Antibody Fv variants against the RNA-binding protein KhpA

An arginine on a loop of KhpA, a bacterial RNA-binding protein, was the most distinctive residue of the target site, reaching in among all three heavy-chain CDRs of an antibody Fv. The structures and binding outcomes described here were all computed, and none was measured.

Target sequence: MKEFVEYVARALVDNPDRVQVMETERSGALVLELSVDPSDFGKVIGKQGRVCSAIRALLSCAAGKLGRRVVLNILEPPDGRRAAGEDVAPHEEPAPQA

Starting Fv: VH: QVQLVQSGAEVKKPGASVKVSCKGSGYTSTEDFTHWVRQAPGQRLEWIGEIDMQFGGDRYNQKFKGRVTLTVDISASTAYMELSSLRSEDTAVYYCARDGGFKIWLEIWGQGTLVTVSS VL: DVVMTQSPLSLPVTPGEPASISCRSSQSLLNSSGDELLNWYLQKPGQSPQLLIYGASNRFSGVPDRFSGSGSGTDFTLKISRVEAEDVGVYYCMQSQDSTLTFGQGTKVEIK

Co-folded model of the target and the binder:
């Protein structure tokens, strides 16, 4: 799944060499953390979140076959991180470390 | 406040199926998972599975594989659990519960649905 | 599956006195990020379970500070510093480190 997210993100951004996906475990879920150049953040989110929602939908469908919850966390640029980072949620609210 | 309201009690015969609904209200997020947990009389809580309320991805405790199906009506904020080939051992209170995506702790619970399986 | 073992299974208490509940897991609940994936729930008579403690030691919103959790790895403890009448019910530990969530047998706390 990491390679899938890397492939899609590199195709969407202007700085594909800045694309990084880190795979971690949290609360029994496989978490894919996507980092991109700050200028490319909007390209992986998409208009009204449409792009990130499409990627998340495909990962959600894969969860049953993998026997694990697979979630995507798209890391915000640094200024967004400081505001939401203490309270960060995967989508709209901060997430406690899980 | 987020609330989970489940469908009413059911009495079923062995071999039948049951479908329990779990309707959420007061949601402020579309990125939640609904879990199903049951409790047979005098027994511990037993996790059945979970479903993604936004995208419908589901996964199951292997003990129930092949007998349980989780579905969601995303527009109605309603999750469903269907358990087939019922046995008397399936008599239990079935709970739905919700977590917040990255956090797998069951913050909000429905009121429970008693399913009785008897001949 | 991860086996969760609670002790005691029955705990009669006098109001105002402390109570302690043990939970042991068959494997470590520590994930690669350093989190302890152990949670505590209370099921009061006739009610649904309610979350008390997450991450072994963090009180959930609205939970009185007389409840505290501790432990790491495979051994965890829930403590009630001064039991009140409203604390009666069955306490469950649950692990979320494994892909299948599992609960302990429950500890019934009651006033004697």

Numbering runs sequentially along each chain; binder residues are marked VH or VL, and unmarked residues belong to the target. At the start, that arginine, Arg69, formed salt bridges with VH Glu50 and VH Asp99, hydrogen-bonded to VH His35 and the backbone of VH Gly101, and lay against VH Phe33 and VH Ile104. CDR-H2 covered the target helix around Ser60, while CDR-L1 met the stretch from Glu25 to Ser27. Each design was made from, and compared with, the best one so far, called the reference.

1. With VH Phe33Tyr engineered into the Fv, the target was predicted to find it a tighter partner. This CDR-H1 ring rested against Arg69 both before and after the edit. Tyrosine keeps the aromatic face and adds a hydroxyl, which may have suited such polar surroundings, although no new hydrogen bond appeared to explain the gain. This design became the reference.

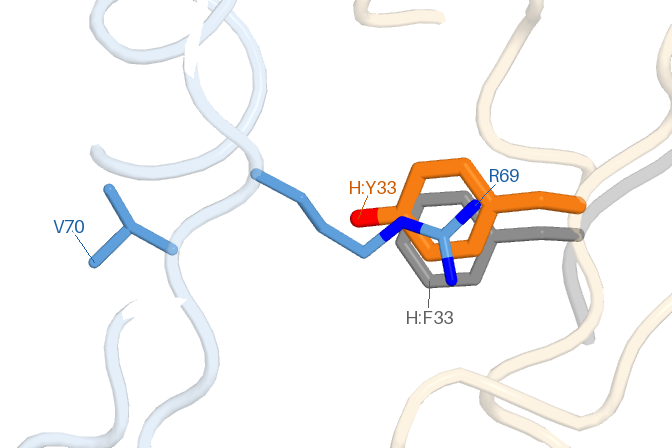
VH Phe33Tyr beside Arg69 and Val70, with the old side chain in gray, the new one in orange and target residues in blue. Dashes in these pictures mark polar contacts in a single prediction; the text goes by what most predictions agree on, which may be fewer bonds.

2. Once VL Ser32Leu was introduced, the Fv became a far weaker binder in the prediction. The CDR-L1 serine had only grazed Glu25, yet with leucine the complex could not be modelled reliably. A larger, nonpolar side chain was probably hard to accommodate beside that carboxylate. The edit was dropped.

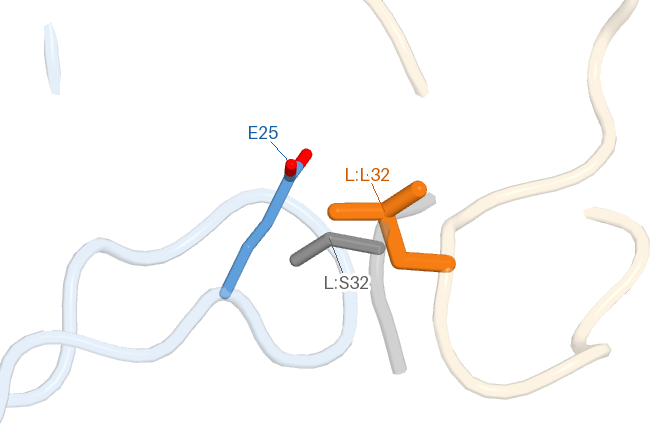
VL Ser32Leu next to Glu25 of the target.

3. VL Asp35Glu was expected to raise affinity for the target. The aspartate, also in CDR-L1, had made only glancing contact with Glu25, Arg26 and Ser27, whereas glutamate hydrogen-bonded to the Ser27 backbone. Since the charge was unchanged, the likely benefit was the reach of one extra methylene. The edit was carried forward.

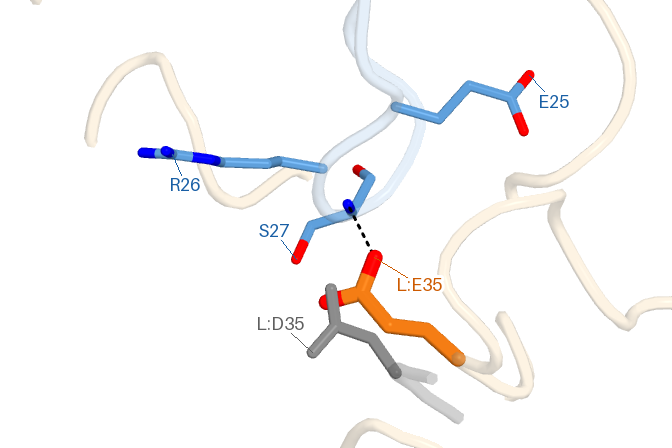
VL Asp35Glu with target residues Glu25, Arg26 and Ser27.

4. One would have expected the VH Gly100Ser design to bind much more tightly than the reference. The glycine had no consistent contact with the target, and the serine merely brushed Arg69, so direct contacts hardly explained the size of the gain. Serine allows fewer backbone conformations and may have steadied CDR-H3 between VH Asp99 and VH Gly101, both partners of Arg69. This design became the new reference.

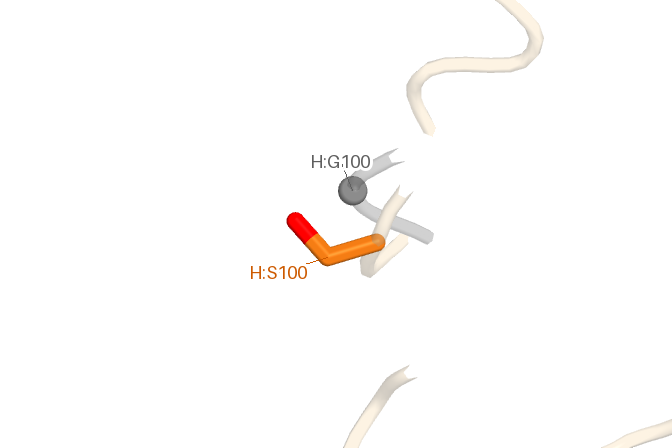
VH Gly100Ser, with no target residue near enough to be drawn.

5. The predicted consequence of VH Phe102Tyr was essentially preserved binding. Either ring at this CDR-H3 position lay against Arg26 and Val31. The hydroxyl apparently found room without adding anything useful, and the reference kept its phenylalanine.

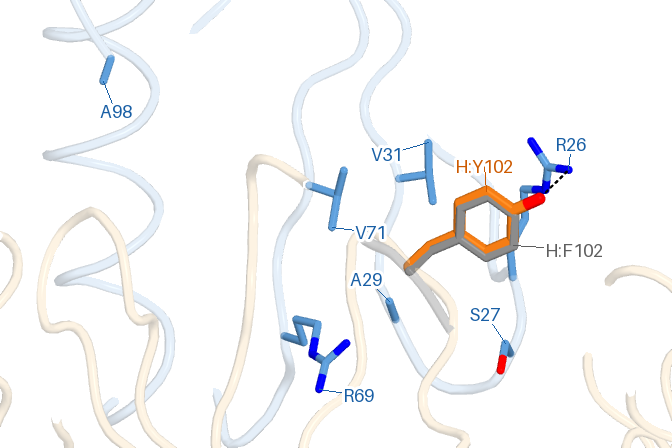
VH Phe102Tyr among target residues including Arg26, Val31 and Val71.

6. As far as computed binding went, VH Tyr33Phe was detrimental. This reversal of the first edit left the ring on Arg69, but elsewhere VH Arg59 lost its hydrogen bond to the Gly67 backbone. The hydroxyl was thus favored in two backgrounds, perhaps through a small effect on how the Fv sat against this target loop. Tyrosine stayed.

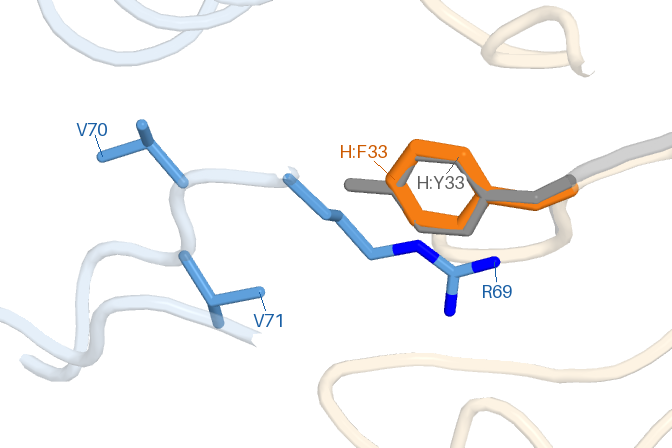
VH Tyr33Phe alongside Arg69, Val70 and Val71.

7. With VH Asp52Lys built in, the target was predicted to find the Fv a far looser partner. The CDR-H2 aspartate had hydrogen-bonded to Ser60 on the helix, and the lysine design gave no dependable binding geometry. Lysine is longer, cannot accept that hydrogen bond and would bring positive charge near Arg56, any of which could have contributed. The reference was unchanged.

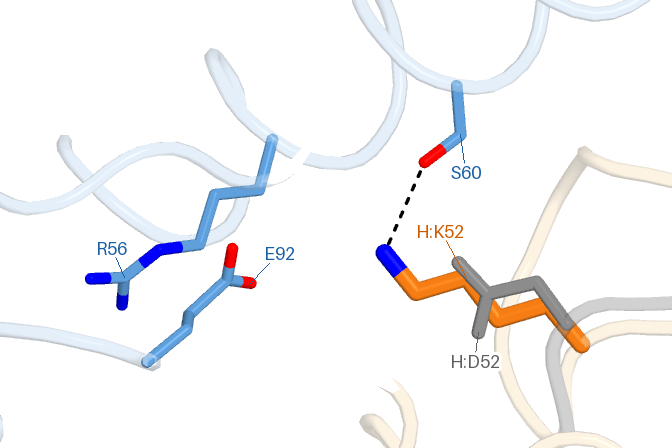
VH Asp52Lys with Arg56, Ser60 and Glu92 of the target.

8. Once VH Trp105Thr was made, the modelled Fv became a much weaker binder. The tryptophan had touched Ser27 only lightly, and threonine made no lasting target contact. That loss seemed too small to explain the result; more plausibly, the large indole supported CDR-H3 or its packing against VL. Tryptophan was retained.

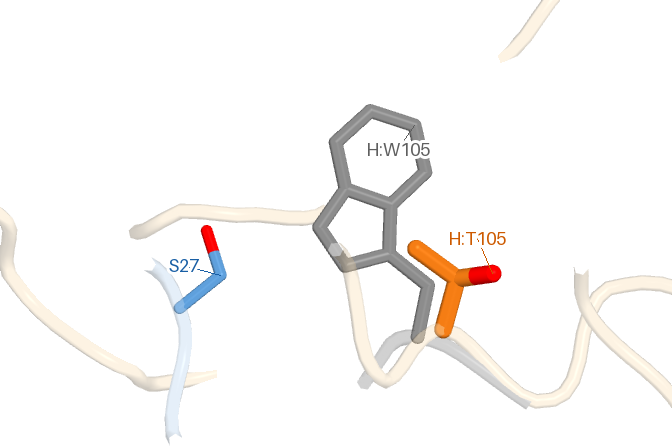
VH Trp105Thr near Ser27 of the target.

9. VH Gly57Tyr was expected to lower affinity sharply. The backbone of this CDR-H2 glycine had hydrogen-bonded to Ser60, and with tyrosine the Fv could not be placed on the target with confidence. So close an approach to the helix probably left no space for a ring, and the loop may also have needed glycine's conformational freedom. The edit was set aside.

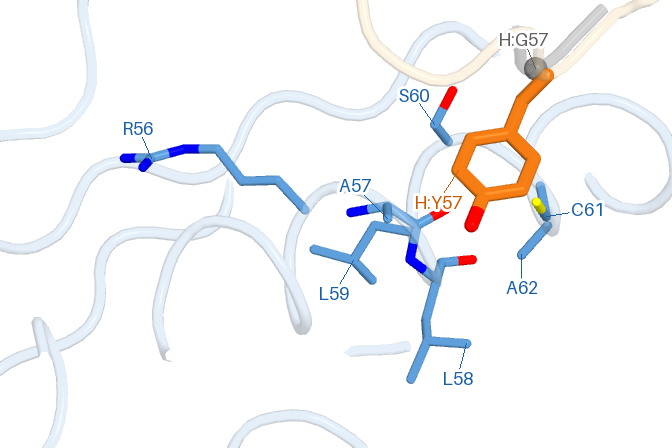
VH Gly57Tyr laid onto the reference pose, beside the target segment from Arg56 to Ala62.

10. One would have expected the VH Lys103Glu design to bind far more weakly than the reference. The CDR-H3 lysine had rested on Ala98 at the end of the target chain. Glutamate instead formed a salt bridge with Arg26 and both hydrogen-bonded to and lay against Ser27. These seemingly favorable contacts did not explain the decline, though the cost of stripping water from a carboxylate can outweigh the bonds it gains. Lysine was kept.

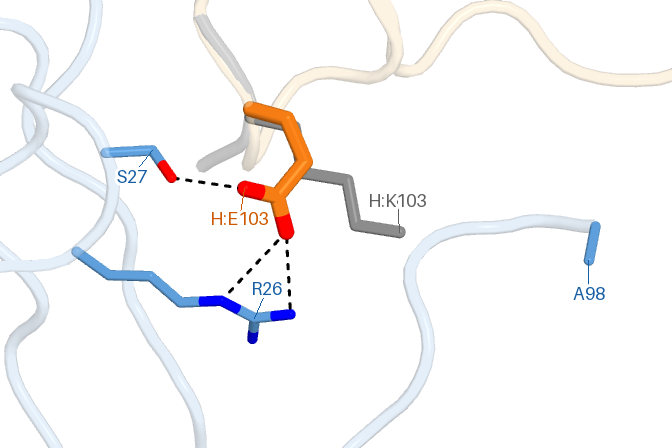
VH Lys103Glu with target residues Arg26, Ser27 and Ala98.

11. The computed consequence of VH Glu31Gly was greatly weakened binding. The CDR-H1 glutamate had hydrogen-bonded to the backbone of Gln97, while glycine held no persistent contact. VH Phe102 also shifted from Arg26 to Val71. Losing a tether to the target's tail, possibly together with a more flexible CDR-H1, could have accounted for the drop. The reference stood.

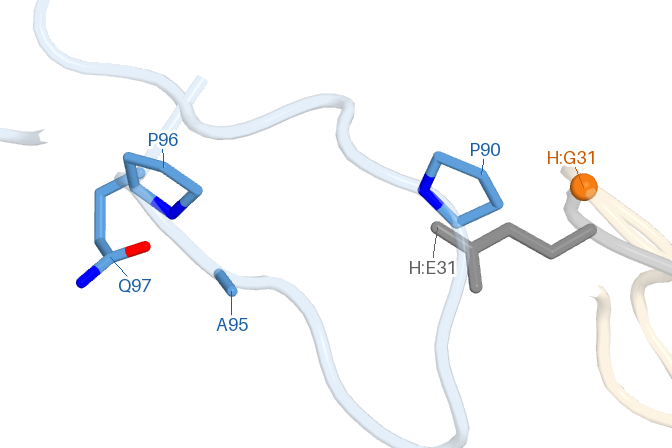
VH Glu31Gly near Pro90, Ala95, Pro96 and Gln97.

12. For predicted binding to the target, VH Phe102Leu was strongly detrimental. Leucine lay against Val71 instead of Arg26 and Val31, and VH Arg59 lost its packing against Arg68. Since tyrosine had been tolerated, the position seemed to need a broad, flat ring able to span the arginine and the valine, which hydrophobicity alone could not replace. Phenylalanine remained.

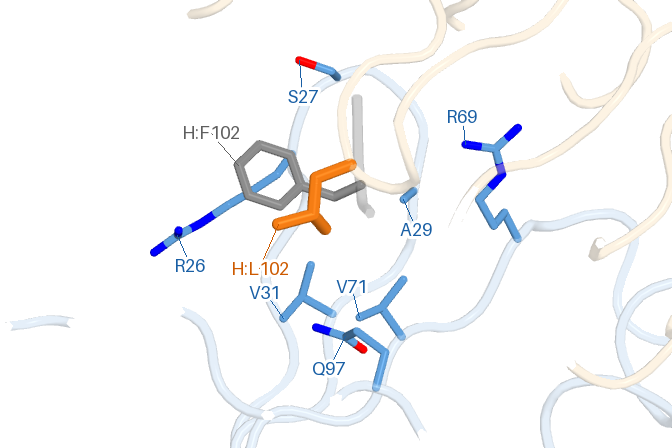
VH Phe102Leu among target residues including Arg26, Val31, Arg69 and Val71.

13. With VH Asp52Phe engineered in, the target was expected to find the Fv a much looser partner. Phenylalanine had no way to reproduce the side-chain hydrogen bond to Ser60, and no trustworthy pose emerged. A neutral ring and a cationic lysine had now both fared badly, suggesting that charge reversal was not the whole story and that a short hydrogen-bond acceptor mattered here. Aspartate was retained.

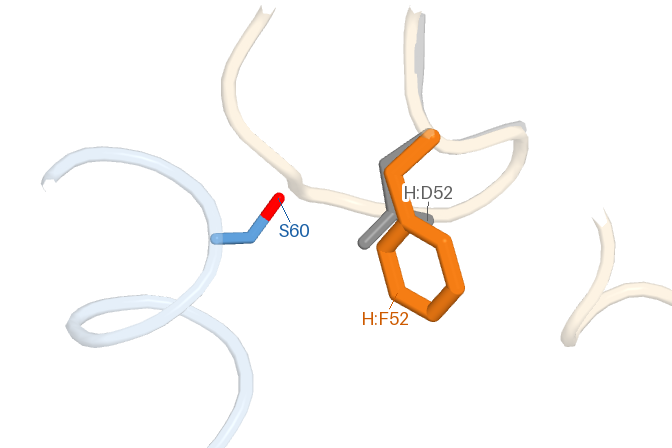
VH Asp52Phe laid onto the reference pose, next to Ser60.

14. Once VL Ser33Asp was introduced, the Fv was computed to be a far weaker binder. The serine had hydrogen-bonded to the Glu25 backbone, whereas aspartate only skimmed Thr24 and Glu25. Neighboring VL Ser32 lost its backbone and side-chain hydrogen bonds to Glu25, and VH Phe102 moved from Arg26 to Val71. Repulsion between the carboxylates probably loosened this edge of CDR-L1. The edit was not kept.

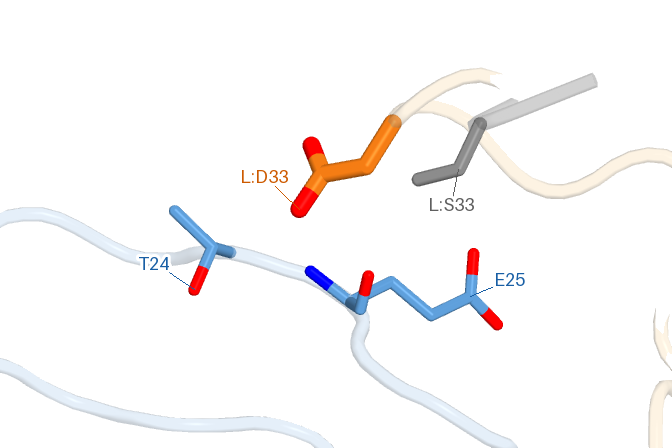
VL Ser33Asp beside Thr24 and Glu25 of the target.

15. VH Glu31Gln was expected to lower affinity substantially. Glutamine gave up the hydrogen bond to the Gln97 backbone and made only marginal contact with Val71 and Pro96. Because it is nearly the same size as glutamate, this result, taken with the glycine design, pointed to the carboxylate itself as the useful feature. Glutamate stayed.

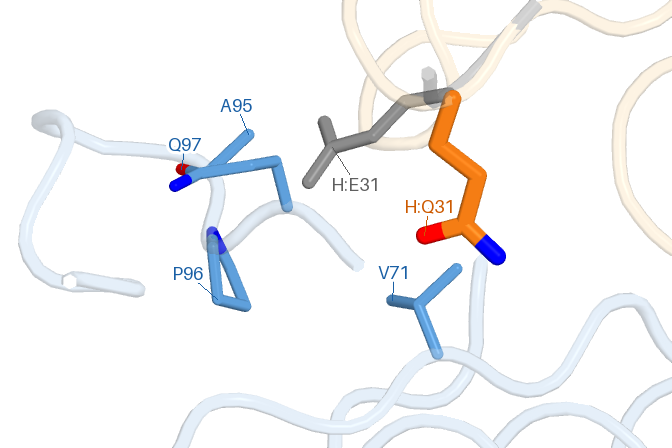
VH Glu31Gln with Val71, Ala95, Pro96 and Gln97.

16. One would have expected the VH Ile104Asn design to bind more weakly than the reference. The CDR-H3 isoleucine had nestled against Gly28, Ala29 and Arg69, with its backbone hydrogen-bonded to Ser27. With asparagine the Fv adopted a different pose, in which the new residue scarcely reached Arg26 and Ser27. The branched, nonpolar side chain had probably helped seat the Fv by bridging the two target loops. The edit was dropped.

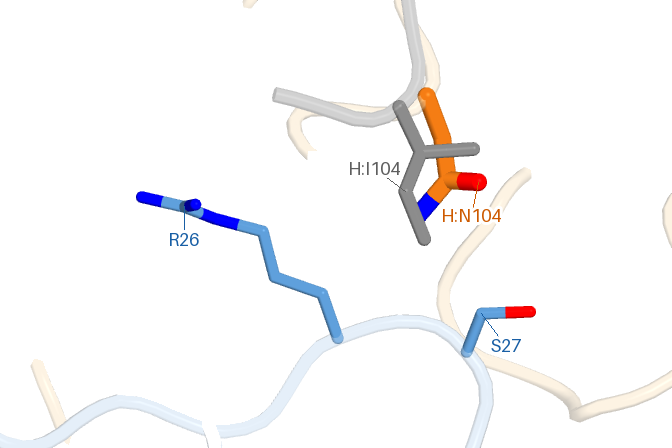
VH Ile104Asn near Arg26 and Ser27, with the reference Fv laid onto the new pose.

17. The predicted consequence of VH Asp99Gln was severely weakened binding. The CDR-H3 aspartate had formed a salt bridge with Arg69, and the glutamine design yielded no convincing model of the complex. A longer, neutral amide presumably could match neither the charge nor the geometry that held the guanidinium. The reference was left as it was.

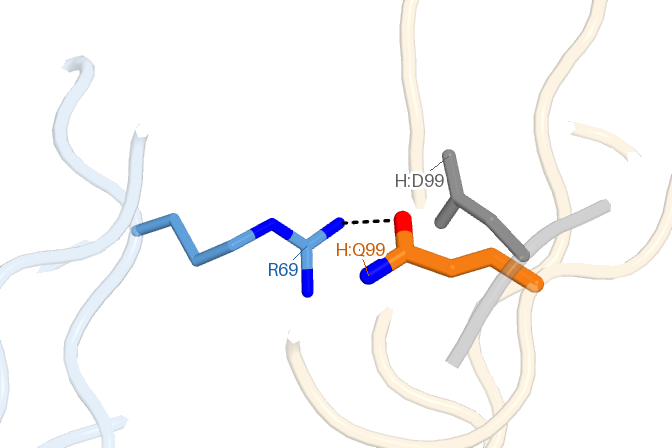
VH Asp99Gln beside Arg69 of the target.

The best Fv overall was design 4, which combined VH Phe33Tyr, VL Asp35Glu and VH Gly100Ser. It was predicted to bind far better than the starting Fv, and its interface was modelled with confidence.

Final Fv: VH: QVQLVQSGAEVKKPGASVKVSCKGSGYTSTEDYTHWVRQAPGQRLEWIGEIDMQFGGDRYNQKFKGRVTLTVDISASTAYMELSSLRSEDTAVYYCARDSGFKIWLEIWGQGTLVTVSS VL: DVVMTQSPLSLPVTPGEPASISCRSSQSLLNSSGEELLNWYLQKPGQSPQLLIYGASNRFSGVPDRFSGSGSGTDFTLKISRVEAEDVGVYYCMQSQDSTLTFGQGTKVEIK

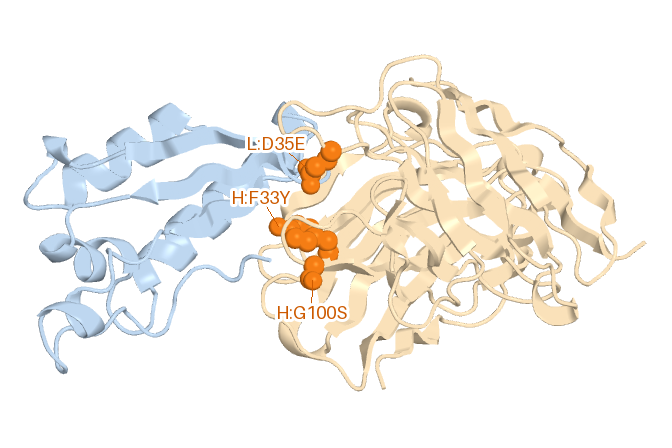
The whole final complex, with the target in pale blue, the Fv in pale orange and the side chains that differ from the start as orange spheres.

Taken together, the predictions favored an acidic, aromatic enclosure for Arg69, with a carboxylate at VH 99, tyrosine over phenylalanine at VH 33 and nonpolar bulk at VH 104. VH His35, VH Glu50 and the VH Gly101 backbone completed that enclosure but were never varied. Elsewhere in CDR-H3, they favored an aromatic ring at VH 102, lysine over glutamate at VH 103, and serine at VH 100 and tryptophan at VH 105, the last two probably for the loop's shape.

Along the helix, the models preferred VH Asp52 and VH Gly57 against Ser60, beside the untested packing of VH Phe55. From Glu25 to Ser27, they preferred small, neutral serines at VL 32 and VL 33 and the reach of glutamate at VL 35, and at the target's tail, glutamate at VH 31. The predictions argued against adding bulk where the Fv approached closely, placing an acid against Glu25, removing the carboxylates that met Arg69, Ser60 and Gln97, or trading the large hydrophobic side chains of CDR-H3 for smaller or more polar ones.